Student: The target is a bacterial DNA-cytosine methyltransferase: MKVFDKARHLRQQSTDAEALLWQYLRNRRLSGHKFRRQYPIGEYITDFACIAAGVIVELDGNHHAESEQRAYDDVRTLFLQTAGFRILRFWNHDVLDNLNDTLKAIEQTLSSPSPARRERGLGGEGSSP

The starting antibody Fv, numbered sequentially along each chain, is: VH: QVQLVQSGAEVKKPGASVKVSCKASGYNIEFFGTNWMRQAPGQGLEWMGWIGSNDDNQTYADKFQGRVTFTLDTSISTAYMELSRLRSDDTAVYYCARIGDIFPKLAYWGQGTLVTVSS VL: DVVMTQSPLSLPVTLGQPASISCRSSQSLQTDSGVNVLHWYLQKPGQSPQLLIYLASNRFSGVPDRFSGSGSGTDFTLKISRVEAEDVGVYYCMQFTPDTSTFGQGTKLEIK

Co-folded model of the target and the binder:
Amino acid sequence: MKVFDKARHLRQQSTDAEALLWQYLRNRRLSGHKFRRQYPIGEYITDFACIAAGVIVELDGNHHAESEQRAYDDVRTLFLQTAGFRILRFWNHDVLDNLNDTLKAIEQTLSSPSPARRERGLGGEGSSP
Amino acid sequence: QVQLVQSGAEVKKPGASVKVSCKASGYNIEFFGTNWMRQAPGQGLEWMGWIGSNDDNQTYADKFQGRVTFTLDTSISTAYMELSRLRSDDTAVYYCARIGDIFPKLAYWGQGTLVTVSS
Amino acid sequence: DVVMTQSPLSLPVTLGQPASISCRSSQSLQTDSGVNVLHWYLQKPGQSPQLLIYLASNRFSGVPDRFSGSGSGTDFTLKISRVEAEDVGVYYCMQFTPDTSTFGQGTKLEIK
């Protein structure tokens, strides 16, 4: 059945993207920063977290159509941000197809301080999720 | 189990500074930002700002910008709020607080620290 | 900054009667997905504030069901269906975001 085939494909793509990105984040491989995989903050499990820099990296599939899921995602994002973290979000296919751009974006966020207030040019942590 | 315990009451003269501590237990202070509020006698609650997972991640309410500094000492799980150039209208109870574990709401509060500014 | 305006500021109520407190924000507190990031607190005399209602309408754990919250966008209401003696104190609405947070002025509820 095509629906099950699509679901299996999307799940596999998510697993592949996580495994690929982890190869470059683990063991302080990205500029010496320590990332943790599948790491709990509050009641939420994050895909990747660099606690010392206050940065979370999340990988998303293309499936966020329903209003209840969007509300859940908004609350989760607000929670993590008010807990003290900046969130970077990448599509799974972008990780698989554009890994170097993904790594560059992560590294740039890790090296940029989070402004205490609005700072010109940073667009705020919201543009990084 | 999450607990925020603040330093004791202080009496200060105008022009001095005060530093209030907020010791966290039951969680890692690096994972949850610390919010600071105050309440003058007979008045409402006022948000002063917060400090996130490290010293580089902090926000001050406009009213306090330039007079308040938030810091962390993660080795002793303690957040600090320092208010300088004290005036008599800075007399208040100062609170620290942390968000809950699921929703972005201030669920855990310290007991409050009375700071009295008088000549 | 977001300005939060409560009314009334003083609320004397007869025991067992309903009470209603209004909170208006200068900006919408609703996210793109419809979540209203507005909370209600009660500060009893001599105590730290305690959370009553979060995200406009959700009762916090242990809060009696006589408390309810409603509203969206810029207009919010806290209702107490039957006021009890333990409800005395000052009620605050609060908007809470990563950039800034603001309390309303407070509503002092007293038993008449």
């Amino acid at each position: 059945m095509k629906v099950f085939d699509k679901a299996r494909h999307l799940r596999q793509q998510s697993t592949d993207a996580e495994a690929l990105l982890w190869q470059y984040l683990r063991n302080r491989r990205l500029s010496g920063h320590k990332f943790r995989r599948q790491y709990p903050i509050g009641e939420y499990i994050t895909d990747f977290a660099c606690i010392a820099a206050g940065v979370i990296v999340e990988l998303d599939g293309n499936h966020h159509a329903e209003s209840e899921q969007r509300a859940y995602d908004d609350v989760r994002t607000l929670f993590l941000q008010t807990a003290g973290f900046r969130i970077l979000r990448f599509w799974n296919h972008d990780v698989l197809d554009n890994l170097n751009d993904t790594l560059k974006a992560i590294e740039q966020t890790l090296s940029s301080p989070s402004p205490a207030r609005r700072e010109r040019g940073l667009g705020g942590e919201g543009s990084s999720p | 189990q999450v607990q925020l315990v603040q330093s004791g009451a202080e009496v200060k003269k105008p022009g001095a500074s005060v530093k209030v501590s907020c010791k966290a237990s039951g969680y890692n202070i690096e994972f949850f930002g610390t919010n600071w509020m105050r309440q003058a006698p007979g008045q409402g609650l006022e948000w002063m700002g917060w400090i996130g997972s490290n010293d580089d991640n902090q926000t001050y309410a406009d009213k306090f910008q330039g007079r308040v500094t938030f810091t962390l000492d993660t080795s002793i799980s303690t957040a600090y709020m320092e208010l300088s150039r004290l005036r008599s209208d800075d007399t208040a109870v100062y609170y620290c607080a942390r968000i809950g574990d699921i929703f972005p709401k201030l669920a855990y509060w310290g007991q409050g620290t009375l700071v009295t500014v008088s000549s | 900054d977001v300005v939060m305006t409560q009314s009334p500021l003083s609320l004397p109520v007869t025991l067992g009667q309903p009470a209603s407190i209004s909170c208006r924000s200068s900006q919408s507190l609703q996210t793109d997905s419809g979540v209203n990031v507005l909370h209600w607190y009660l500060q009893k005399p001599g105590q730290s504030p305690q959370l009553l209602i979060y995200l406009a309408s959700n009762r916090f754990s242990g809060v009696p069901d006589r408390f309810s919250g409603s509203g969206s966008g810029t207009d919010f209401t806290l209702k107490i269906s039957r006021v009890e003696a333990e409800d005395v104190g000052v009620y605050y609405c609060m908007q809470f975001t990563p950039d800034t947070s603001t309390f309303g002025q407070g509503t002092k509820l007293e038993i008449k």

How does it sit?

Tutor: All structures and binding effects here are predicted, with no binder made or tested. VH's third loop meets the backbone of target Glu43 and Tyr44 and, together with VL, covers the target helix from Arg70 to Ala83. VH's other loops gather around target Ile51, Ala52, Ala83 and Gly84.

Student: VH Ile102 touches target Glu43 and Tyr44, and VL Phe96 rests on target Thr82. What do VH I102M and VL F96V do together?

Tutor: The design comes out level, so the start remains the incumbent. The methionine adds target Phe4 and VL Val37 meets target Leu78, but VL Val96 only grazes the helix. Gains and losses may cancel.

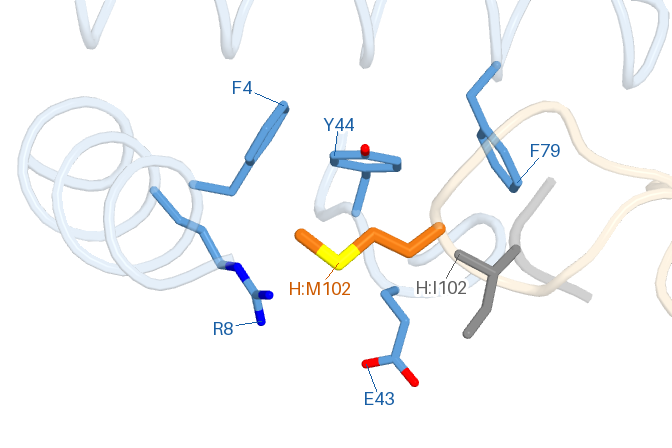
VH I102M, old side chain gray and new orange, with target Phe4, Glu43 and Tyr44 in blue. Each close-up shows one of several predicted models, with close polar atoms joined by dashes; the description keeps to bonds found in a majority of the models.

Student: And VL V37T, where the valine skims target Leu78?

Tutor: The prediction hardly moves. Threonine is similar in size and makes the same faint contact.

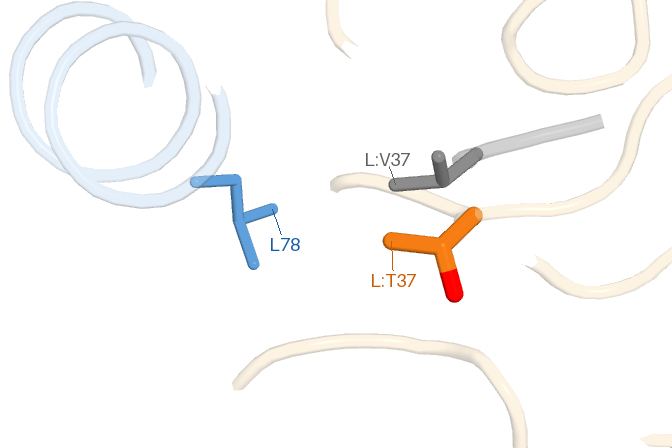
VL V37T beside target Leu78.

Student: VH Ser53 just brushes target Ile51, Gly54 and Gly84. What about S53Q?

Tutor: That comes out ahead and becomes the incumbent. Glutamine lies against target Gly54, Gly84 and Phe85 and hydrogen-bonds to the backbone of Ala83. Its length probably bridges a gap that serine cannot.

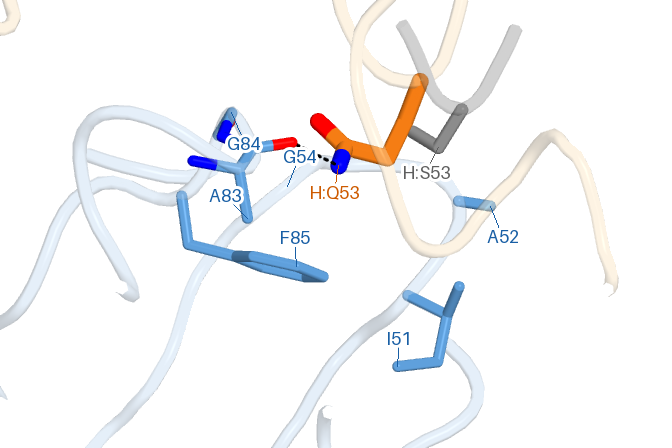
VH S53Q among target Gly54, Ala83, Gly84 and Phe85.

Student: VH I102G removes the side chain resting on target Glu43. Does that matter?

Tutor: It falls behind in the prediction. The backbone bond to target Tyr44 survives, but the Glu43 packing goes, VH Pro104 loses target Phe79, and VH Asn57 loses its bond to target Ser114. Glycine may leave the loop too flexible.

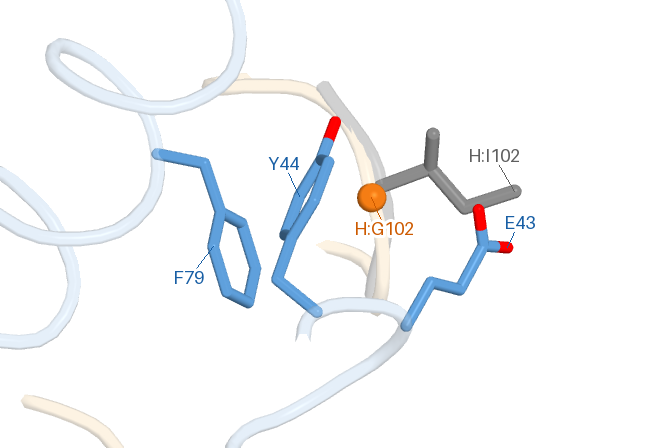
VH I102G with target Glu43, Tyr44 and Phe79.

Student: What about VH F31G, removing a ring that lies on target Tyr39 and Ile51?

Tutor: It roughly ties with the incumbent, which stays. Glycine only grazes target Ile41, Ala83 and Phe85, so the ring seems dispensable despite its contacts.

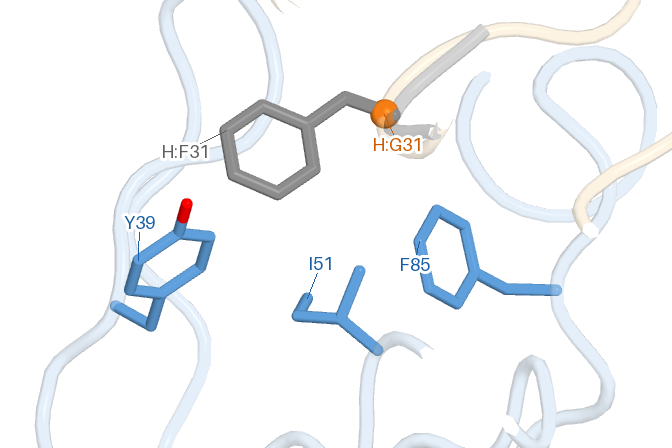
VH F31G near target Tyr39, Ile51 and Phe85.

Student: Suppose that ring is replaced through VH F31L, alongside VH E30R, where the glutamate scarcely reaches target Ile51 and Phe85?

Tutor: The pair comes out ahead, and both edits carry forward. Leucine keeps target Ile51, while arginine lies along Ile51 and Ala52 and hydrogen-bonds to the latter's backbone. That added reach may help, though neither edit can be credited alone.

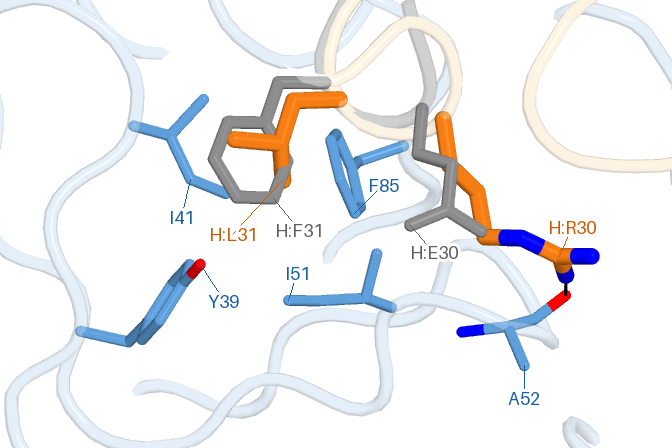
VH E30R and F31L with target Tyr39, Ile51 and Ala52.

Student: VL Ser33 touches target Arg70 and Ala71, and bonds to Asp74 through both backbone and side chain. How does S33M fare?

Tutor: It comes out behind. Methionine touches target Arg70 and Asp74 without those hydrogen bonds, and VL Val35 loses target Ala71. A small hydroxyl probably suits the carboxylate better than a long, nonpolar chain.

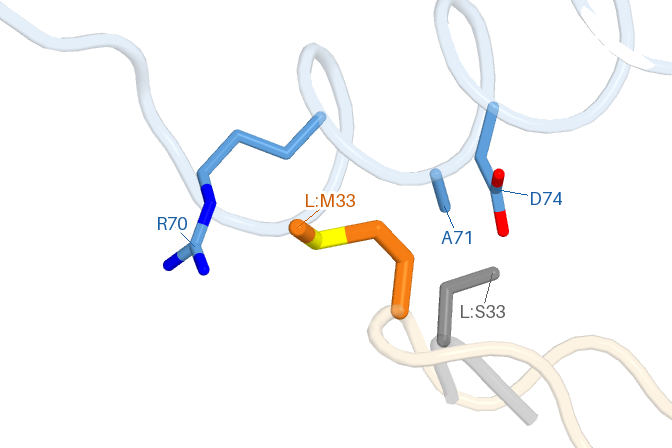
VL S33M beside target Arg70, Ala71 and Asp74.

Student: VH Gly33 bonds backbone to backbone with target Ala83. What follows from G33A?

Tutor: The prediction puts it ahead, making it the incumbent. Alanine keeps the bond and nestles against target Ala83, plausibly filling a small space. Elsewhere, VL Val37 gains target Leu78 while VH Asn57 lets go of target Ser114.

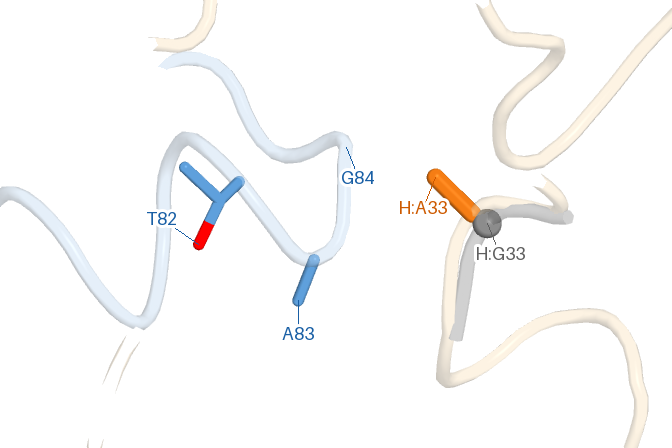
VH G33A with target Thr82, Ala83 and Gly84.

Student: What if VH A33Y replaces that alanine on target Ala83, while VH N54F replaces an asparagine bonded to target Ala52's backbone?

Tutor: This design lands far behind. Tyrosine keeps the backbone bond and touches target Ala83 and Gly84; phenylalanine contacts target Ala52 through Gly54 but loses asparagine's bond. The binder shifts, with VH Arg30 and Trp50 losing their packing, although VH Phe32 gains target Ala83. Crowding is likely, but either edit could be responsible.

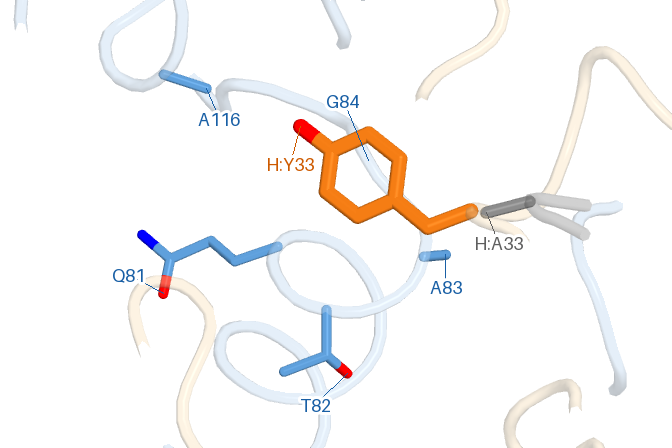
VH A33Y near target Thr82, Ala83 and Gly84.

Student: Back at VH Ile102, against target Glu43 and bonded to Tyr44, what does I102W do?

Tutor: It finishes about even and is not kept. Tryptophan retains those contacts and adds packing with target Phe4 and Tyr44. As with methionine, extra reach seems to buy little.

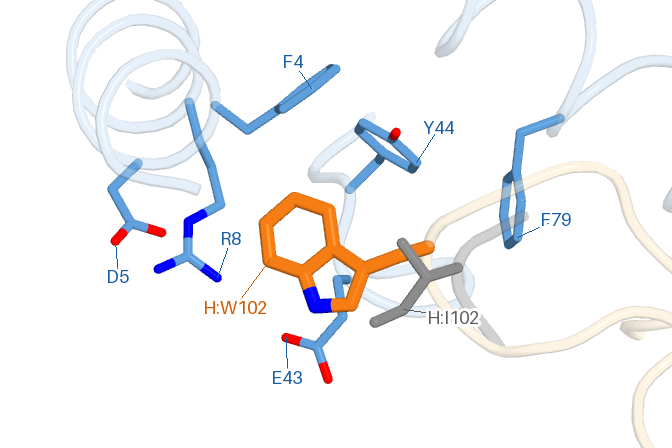
VH I102W with target Phe4, Glu43 and Tyr44.

Student: VH Pro104 sits on target Leu78, Phe79 and Thr82. And P104L?

Tutor: The edit puts the design behind. Leucine touches the same residues, but VH Ile99 loses target Thr82, VH Ile102 its bond to target Tyr44, and VH Phe103 its contact with target Val75. Proline's rigidity probably holds its neighbours in place.

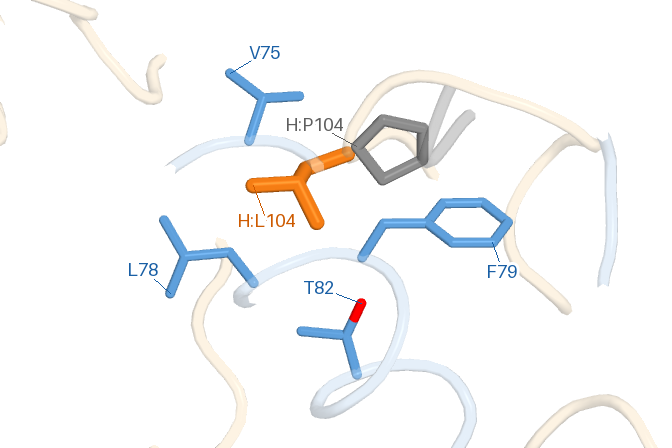
VH P104L against target Val75, Leu78, Phe79 and Thr82.

Student: VH Gln58 has no lasting contact with the target. What about Q58F?

Tutor: There is little predicted difference, so glutamine stays. The ring reaches target Arg117, perhaps too peripheral a contact to count.

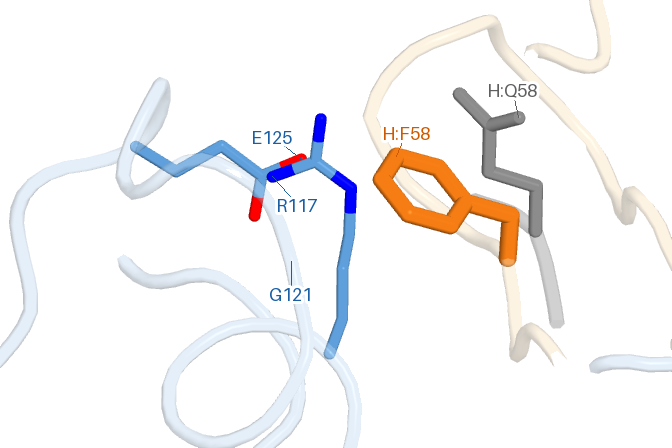
VH Q58F near target Arg117.

Student: VH Leu31 leans on target Tyr39 and Ile51. How does L31Q compare?

Tutor: They come out level, and leucine remains. Glutamine touches and hydrogen-bonds to target Tyr39 but gives up Ile51, consistent with a tolerant position.

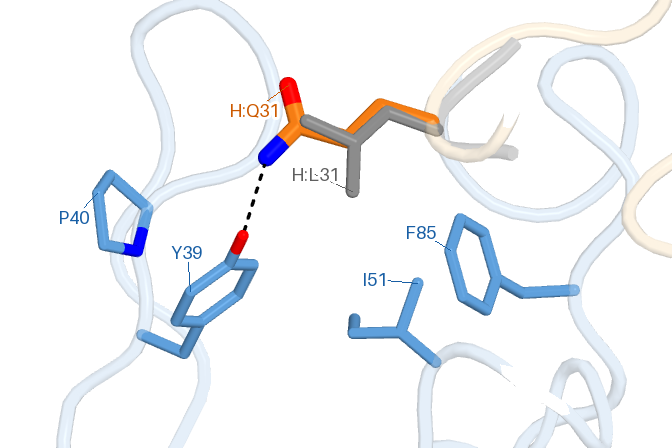
VH L31Q beside target Tyr39 and Ile51.

Student: And VH F103W, where the phenylalanine covers target Val75?

Tutor: A tie, leaving the incumbent in place. Tryptophan covers the same valine, and its larger ring apparently finds nothing more.

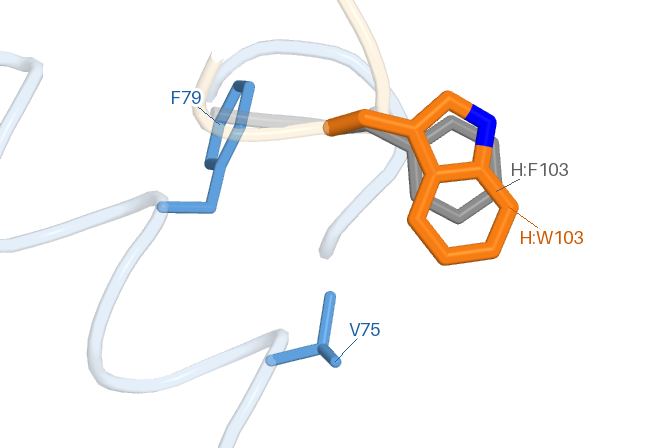
VH F103W with target Val75 and Phe79.

Student: Which design is best overall?

Tutor: The one carrying VH E30R, F31L, G33A and S53Q. It comes out far ahead of the start in the prediction, with a confidently modelled interface: VH: QVQLVQSGAEVKKPGASVKVSCKASGYNIRLFATNWMRQAPGQGLEWMGWIGQNDDNQTYADKFQGRVTFTLDTSISTAYMELSRLRSDDTAVYYCARIGDIFPKLAYWGQGTLVTVSS VL: DVVMTQSPLSLPVTLGQPASISCRSSQSLQTDSGVNVLHWYLQKPGQSPQLLIYLASNRFSGVPDRFSGSGSGTDFTLKISRVEAEDVGVYYCMQFTPDTSTFGQGTKLEIK

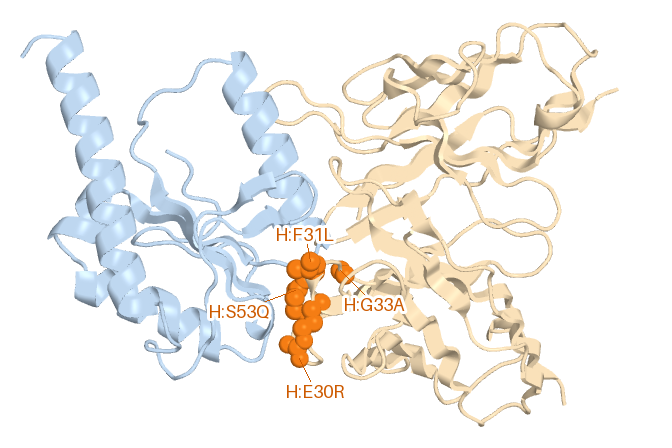
The final complex, target pale blue and binder pale orange, with side chains that differ from the start as orange spheres.

Student: What does this target want from a binder?

Tutor: The predictions favor nonpolar cover over target Val75, Leu78, Phe79 and Thr82, supplied by VH Phe32, Ile99, Phe103 and Pro104, with VL Val35, Phe96 and Pro98. Around that patch they favor hydrogen bonds: VL Ser33 to target Asp74, the backbone of VH Asp101 and Ile102 to target Glu43 and Tyr44, and the amides of VH Gln53, Asn54 and Asn57 to exposed target backbone. A small alanine suits VH position 33, and VH Arg30 with Leu31 is favored as a pair, though position 31 alone is permissive.

Extra bulk at VH positions 58, 102 and 103 brings no predicted gain. The changes to avoid are glycine at VH 102, leucine in place of VH Pro104, methionine in place of VL Ser33, and aromatic rings at VH 33 and 54 together.